The target is a multiubiquitin domain-containing protein from Bacteroidota, possibly a single domain of it.

Target sequence: MSKETNPSMHGTRGTKALQLTIEGKPYEWHEQYISGAQIKHLANISVDAEIYLAVKEPWKDEPISNDEKVNLARPEIEHFYIKQKLKYTVDGKEFDSDRQYIQGSTIRKKGEIPDGYEIFLSIKGPWEDERISDDVWVDLARPGIEHFYGCKPNTNNG

The starting binder is a helical miniprotein of 63 residues: MTEAEVRRRVSELVEEIQDNEGDPEIRNGYAAELAGLYYSPYRQYFSESQLAVAEDFIERYHQ

The two are predicted to dock like this:
Amino acid sequence: MSKETNPSMHGTRGTKALQLTIEGKPYEWHEQYISGAQIKHLANISVDAEIYLAVKEPWKDEPISNDEKVNLARPEIEHFYIKQKLKYTVDGKEFDSDRQYIQGSTIRKKGEIPDGYEIFLSIKGPWEDERISDDVWVDLARPGIEHFYGCKPNTNNG
Amino acid sequence: MTEAEVRRRVSELVEEIQDNEGDPEIRNGYAAELAGLYYSPYRQYFSESQLAVAEDFIERYHQ
């Protein structure tokens, strides 16, 4: 959707909107440069989010810090996106992961579950909760949010 | 390679693939190494969760 026309070739370059996308949504900017913080403000994104500038393969997409400025007056529209973060809980506390798969040891560390305690993934009844040993890889990209908890082991007999 | 060495390397490869998600050349290189272990007799040393992750990443990044 372009609402601009080019009624004249002369004179008013500084008034023309420059285009960008953030998470696939179009935005306009009226200066040559935009900072990472300005991108986040424009799209109502937390300043703590990690954003990237999409580039052509095989080149690596560029992380954009809050203070870094990006030139929007290049020939093609610049496309920005948020690095995806997946949510999980440990003992009711919410955490984010930028990895799809995490190990039980990561869950223990983040949730501050004591050494020797067992970690469980809550499973919808009537099925049993799943025990997660420290070396097990857990897929966080399943529908919903994974809920973990720590539990002191039953030491019935060695 | 011993079972312990295979399990360690598989876990390292899983980490590297995820840490290089934005760099297809590097990511796919690690996925190729993972596939090499998976399609070898060393597959017998993968843990159950390692098999699941490896199959996912091989399907996505080594075709």

The site includes two aromatic residues on the target's strands, Tyr101 and Trp137, and the loop residues Arg99 and Gln100. The binder meets them with helices 1 and 4. All structures and outcomes here are predictions, with no affinity measurements behind them. Each trial is compared with the parent sequence, the best design up to that point.

## Trial 1: Gln18Ser/Asp19Gly

The Gln18Ser/Asp19Gly variant is predicted to underperform the parent sequence and has no reliable docking position. In the parent, Gln18 lies against target Arg99 and Tyr101 and hydrogen-bonds to the backbone of Gln100 and Tyr101, while Asp19 forms a salt bridge with Arg99. Serine is probably too short for that job and glycine has no charge, but their effects cannot be separated.

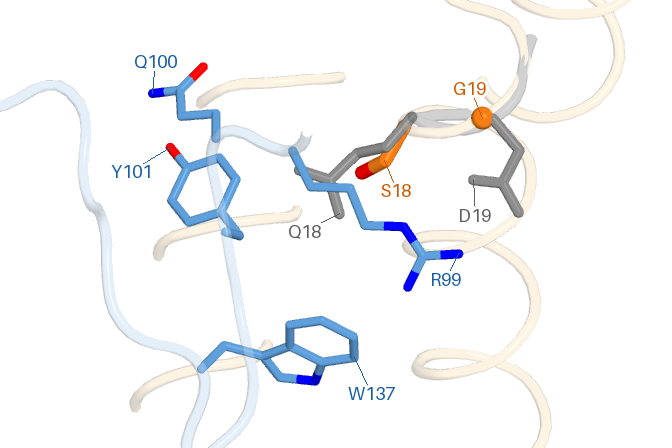
Gln18Ser/Asp19Gly laid onto the parent's pose near Arg99, Gln100, Tyr101 and Trp137, with old side chains gray, new ones orange and target residues blue. Here and below, any dashes link polar atoms that lie close in one sampled model; the text follows the consensus of the predictions, so the two can differ.

## Trial 2: Val53Ala/Arg60Glu

When you put Val53Ala/Arg60Glu into the binder, predicted affinity falls and the pose becomes uncertain. Val53 touches target Tyr101 and Trp137, and Arg60 hydrogen-bonds to target Gln100. Alanine offers the rings less nonpolar surface, and glutamate replaces a hydrogen-bond donor with an acceptor. Either could be responsible.

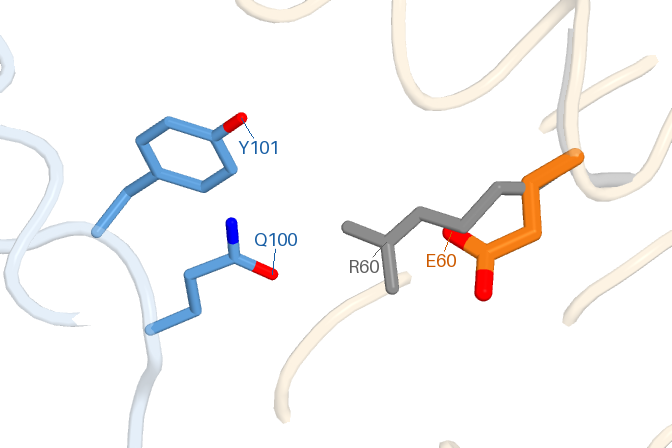
Arg60Glu laid onto the parent's pose beside target Gln100 and Tyr101.

## Trial 3: Phe57Ile

The binder bearing Phe57Ile is computed to do worse than the parent sequence, with no dependable placement on the target. Phe57 rests against target Tyr101. Isoleucine is also hydrophobic, but it branches close to the backbone and may fit poorly against that ring.

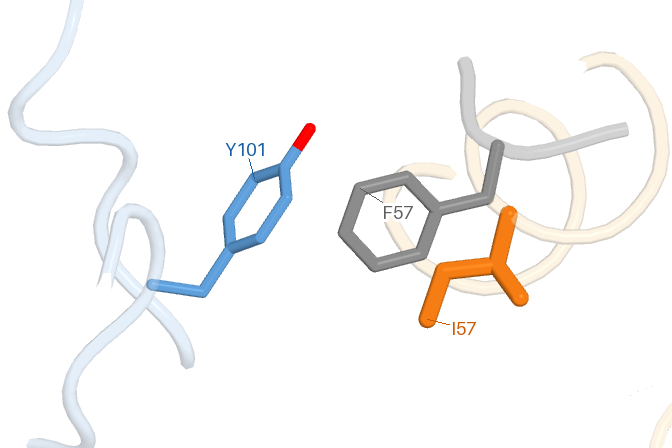
Phe57Ile beside target Tyr101.

## Trial 4: Arg60Leu

With Arg60Leu, predicted binding goes down, and no convincing complex emerges. Leucine cannot supply arginine's hydrogen bond to target Gln100. This mutation stands alone, and suggests that the position needs a long polar donor.

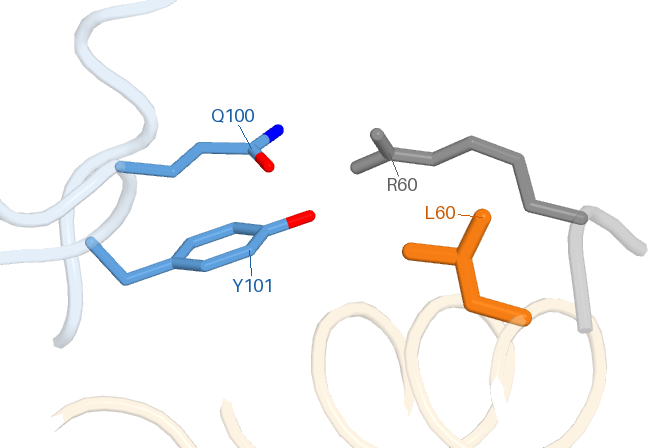
Arg60Leu beside target Gln100 and Tyr101.

## Trial 5: Gln18Ala/Phe57Lys

When Gln18Ala/Phe57Lys is introduced, the modelled complex is weaker and its geometry doubtful. Alanine lacks the amide with which Gln18 reaches the target backbone, and lysine puts a flexible, charged chain where Phe57 meets target Tyr101. Both changes affect the same tyrosine, so neither can be singled out.

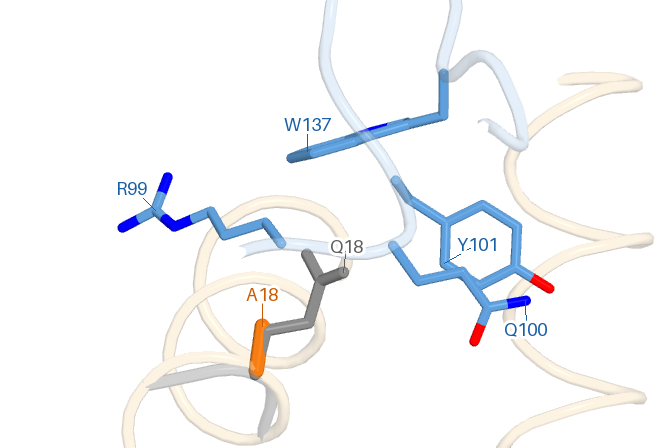
Gln18Ala laid onto the parent's pose near target Arg99, Gln100, Tyr101 and Trp137.

## Trial 6: Ser11Leu

The Ser11Leu variant is expected to bind worse, and its position on the target is unresolved. Ser11 both touches and hydrogen-bonds to target Trp137. Leucine adds bulk and removes the polar group, which suggests that this spot prefers a compact hydrogen-bonding residue.

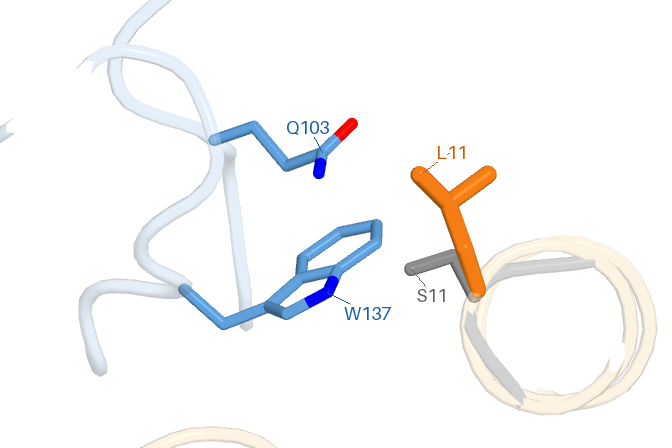
Ser11Leu laid onto the parent's pose near target Gln103 and Trp137.

## Trial 7: Val14Phe

The Val14Phe variant's predicted binding far outperforms that of the parent sequence. Like valine, phenylalanine contacts target Trp137, but its broad ring probably covers the indole more fully. Elsewhere in the binder, Glu15 comes to lie against target Arg99, and Val53 loses touch with Trp137. Val14Phe joins the parent sequence.

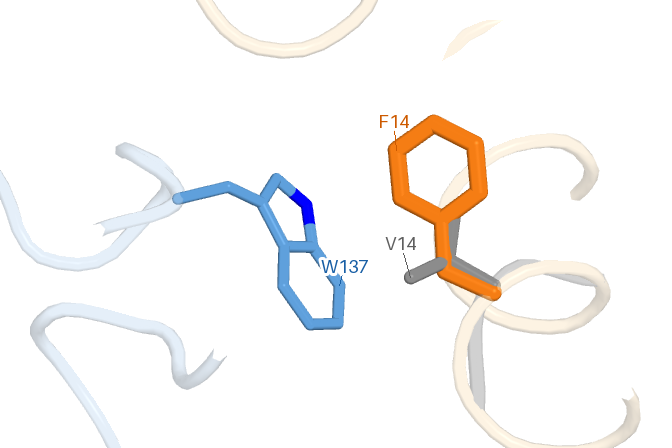
Val14Phe beside target Trp137, with the old binder laid onto the new pose.

## Trial 8: Asp56Trp

Putting Asp56Trp into the binder makes predicted affinity fall sharply and leaves no trustworthy pose. Asp56 sits against target Tyr101 and hydrogen-bonds to it. Tryptophan lacks the carboxylate acceptor and may also be too large for the space.

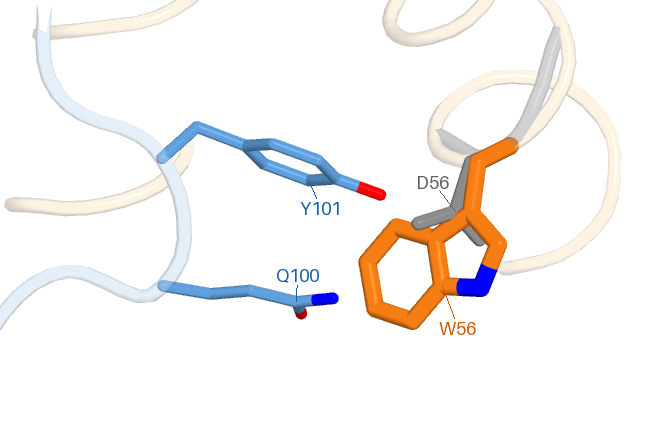
Asp56Trp laid onto the parent's pose near target Gln100 and Tyr101.

## Trial 9: Arg60Tyr

The binder bearing Arg60Tyr falls far short of the parent sequence in predicted binding and cannot be placed with confidence. Tyrosine can donate a hydrogen bond, but its rigid ring may not reach target Gln100 as arginine does. Together with the glutamate and leucine variants, this points to a need for arginine's flexible reach, its charge or both.

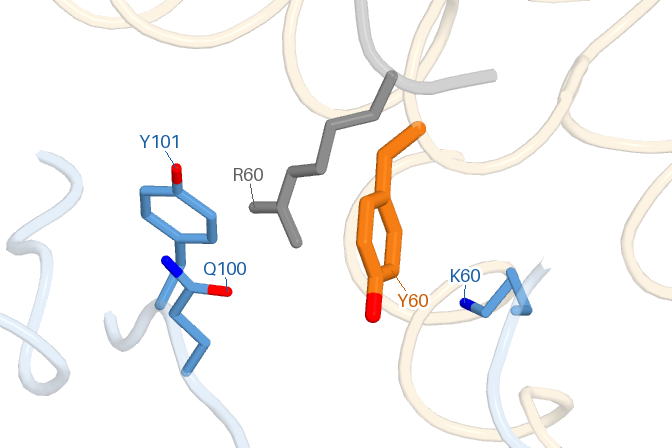
Arg60Tyr near target Lys60, Gln100 and Tyr101.

## Trial 10: Ser11Asn/Gly22His

With Ser11Asn/Gly22His, predicted binding goes up. Asn11 keeps serine's contact and hydrogen bond with target Trp137, though not the bond that Ser11 makes to target Gln103 in this parent. In the binder's loop, Gly22 only grazes target Pro63, whereas His22 nestles against target Tyr52 and Tyr81, hydrogen-bonds to Tyr81 and forms a backbone-to-backbone bond with target Asp61.

The pose shifts: binder Asp23 meets target Lys60, and binder Glu21 loses a salt bridge with target Lys83. The histidine's new contacts are a plausible source of the gain, but neither mutation is tested alone. Both are carried forward.

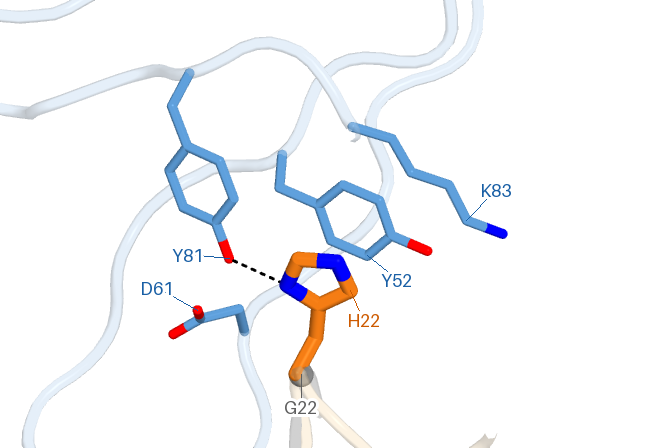
Gly22His near target Tyr52, Asp61, Tyr81 and Lys83, with the old binder laid onto the new pose.

## Trial 11: Glu25Ile

When Glu25Ile is introduced, the complex is predicted to be tighter. Glu25, in helix 2, makes a backbone-to-backbone hydrogen bond with target Pro58. Ile25 instead lays its side chain against Pro58 and the neighboring Trp59, whose rings probably suit a hydrocarbon better than a carboxylate. The mutation is kept.

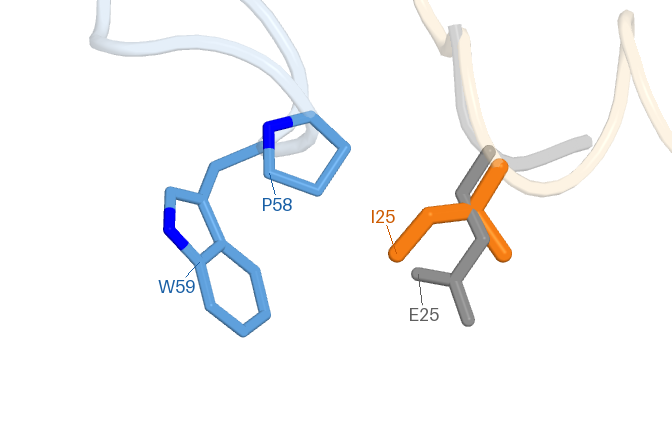
Glu25Ile beside target Pro58 and Trp59.

## Trial 12: Gln18Leu

The Gln18Leu variant is expected to bind worse. Leucine still touches target Arg99 and Tyr101 and adds Trp137, but the hydrogen bonds to the target backbone disappear. Binder Glu15 trades its close contact with Arg99 for Trp137, and binder Ile25 leaves target Pro58. Serine, alanine and leucine all lack glutamine's amide, so that group is probably what this position needs.

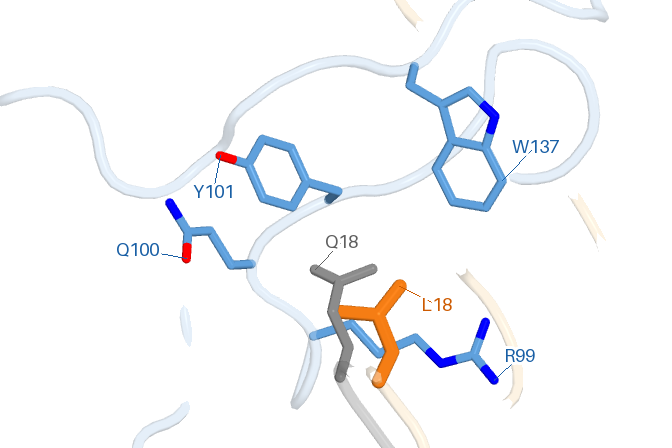
Gln18Leu among target Arg99, Gln100, Tyr101 and Trp137.

## Trial 13: Glu15Tyr

The Glu15Tyr variant's predicted binding parallels that of the parent sequence. Tyrosine gives up the salt bridge with target Arg99 but stays against that residue, reaches target Trp137 and Gln103, and hydrogen-bonds to Gln103. The gains and the loss appear to cancel, and Glu15 stays.

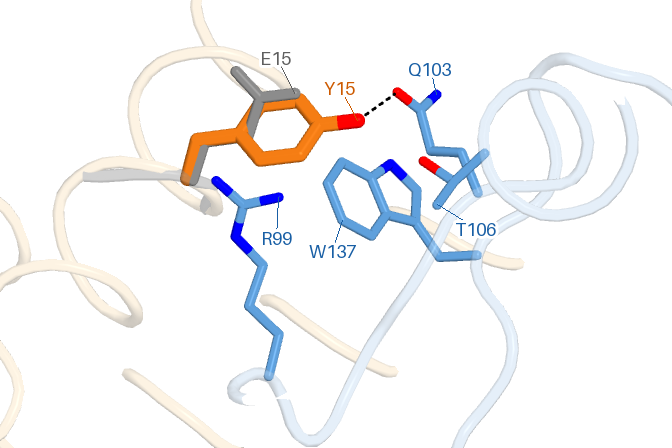
Glu15Tyr near target Arg99, Gln103, Thr106 and Trp137.

## Trial 14: Phe57Leu

When you put Phe57Leu into the binder, predicted affinity holds. Leucine only brushes target Tyr101, and binder Ile25 loses contact with target Trp59. These contacts do not explain why leucine is tolerated when isoleucine is not. Its different branching may help, or the now broader interface may depend less on this position. Phe57 is retained.

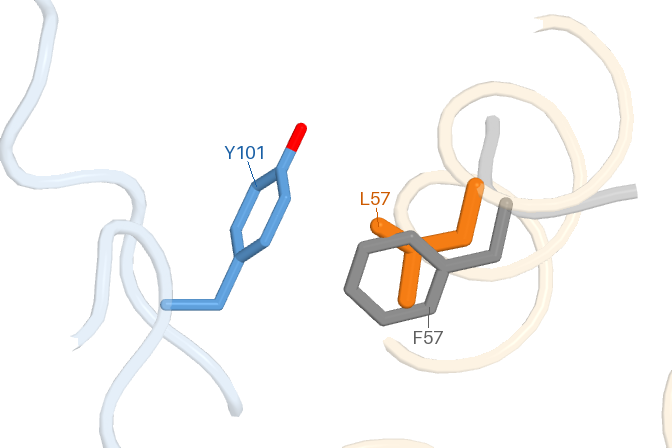
Phe57Leu beside target Tyr101.

## Trial 15: Ser49Lys/Gln50Arg

The binder bearing Ser49Lys/Gln50Arg underperforms the parent sequence in the prediction. Ser49 lies against target Trp137 and hydrogen-bonds to its backbone, while Gln50 skims it. Lys49 instead touches target Val136 and forms a salt bridge with Glu130. Arg50 makes a salt bridge with target Asp135 and bonds to its backbone.

Binder Arg7 and Asn11 also engage Asp135, but binder Val53 loses the Trp137 contact it has in this parent. Exposed salt bridges seem a poor exchange for a close fit around the tryptophan, though the cost cannot be assigned to one mutation.

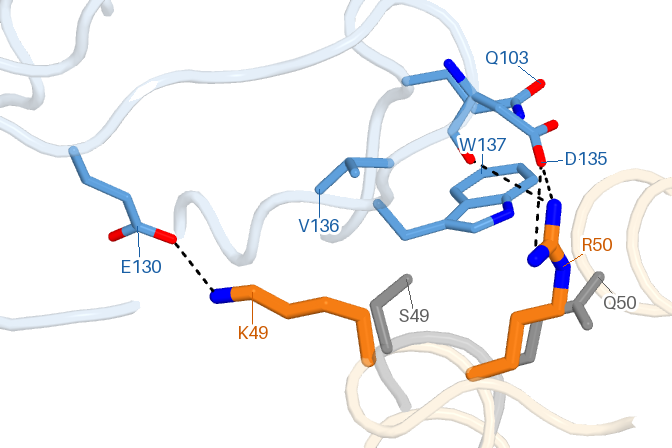
Ser49Lys/Gln50Arg near target Gln103, Glu130, Asp135, Val136 and Trp137.

## Trial 16: Arg7Ser

With Arg7Ser, predicted binding stays put. Arg7 makes only glancing contact with target Asp135, and serine has no consistent partner. The position appears peripheral, and the parent sequence is unchanged.

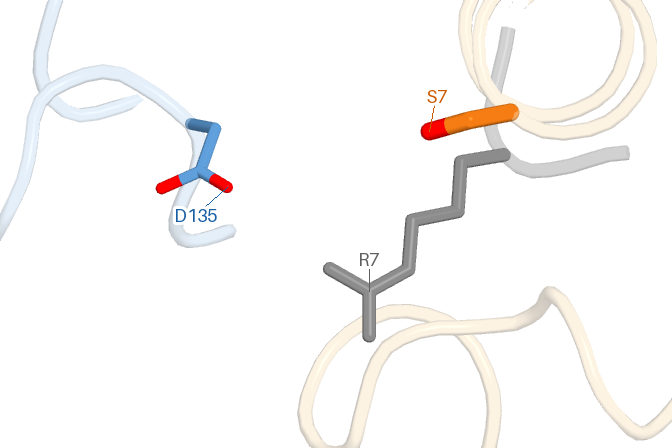
Arg7Ser near target Asp135.

## Trial 17: Asn11Trp/Ser49Tyr

When Asn11Trp/Ser49Tyr is introduced, the modelled complex is much weaker, with no reliable arrangement. Asn11 and Ser49 are small polar residues that each touch and hydrogen-bond to target Trp137. Two large rings probably crowd it and disrupt those bonds, although either mutation could account for most of the loss.

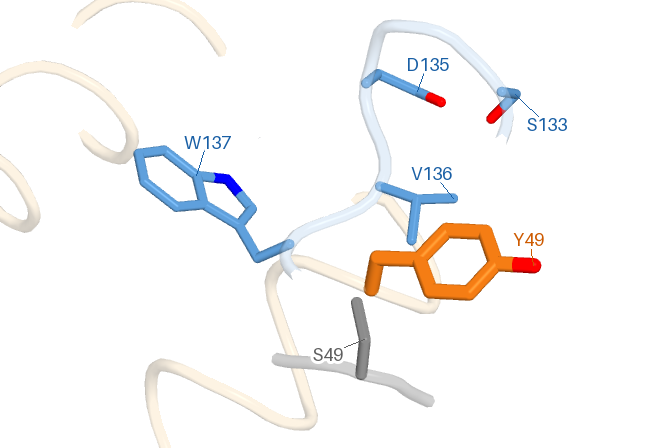
Ser49Tyr near target Ser133, Asp135, Val136 and Trp137.

## What the predictions favor

The best design carries Ser11Asn/Val14Phe/Gly22His/Glu25Ile. It has a confidently modelled interface and is predicted to bind far better than the starting binder.

Final sequence: MTEAEVRRRVNELFEEIQDNEHDPIIRNGYAAELAGLYYSPYRQYFSESQLAVAEDFIERYHQ

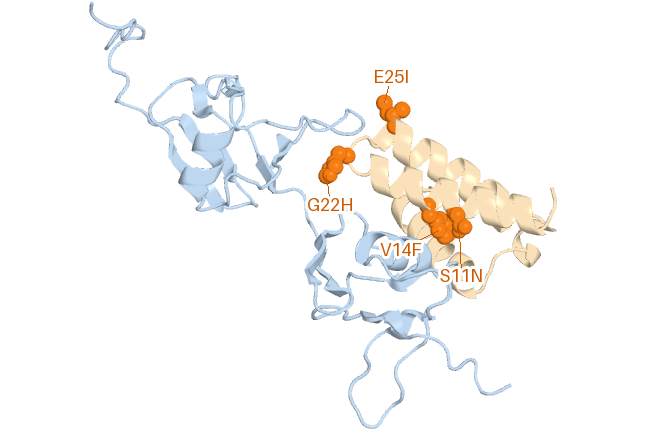
The whole final complex, with the target pale blue, the binder pale orange and the side chains that differ from the start as orange spheres.

Around target Trp137, the predictions favor an aromatic ring at binder position 14, the clearest single gain, with small hydrogen-bonding residues at 11 and 49. Binder Val53 touches both Trp137 and Tyr101. Along target Arg99, Gln100 and Tyr101, they favor keeping the binder's polar contacts: the Gln18 amide for the backbone, Asp56 for the tyrosine and Arg60 for Gln100. Asp19 pairs with Arg99, though it is never tested alone.

The favored binder also reaches a second surface, with His22 against target Tyr52 and Tyr81 and a hydrophobic side chain at 25 against target Pro58 and Trp59. There is some freedom at binder positions 7 and 15, and 57 accepts phenylalanine or, in the improved design, leucine.

The changes to avoid are hydrophobic or bulky replacements for the hydrogen-bonding residues at binder positions 11, 18, 49, 56 and 60, and peripheral salt bridges gained at the expense of contact with target Trp137.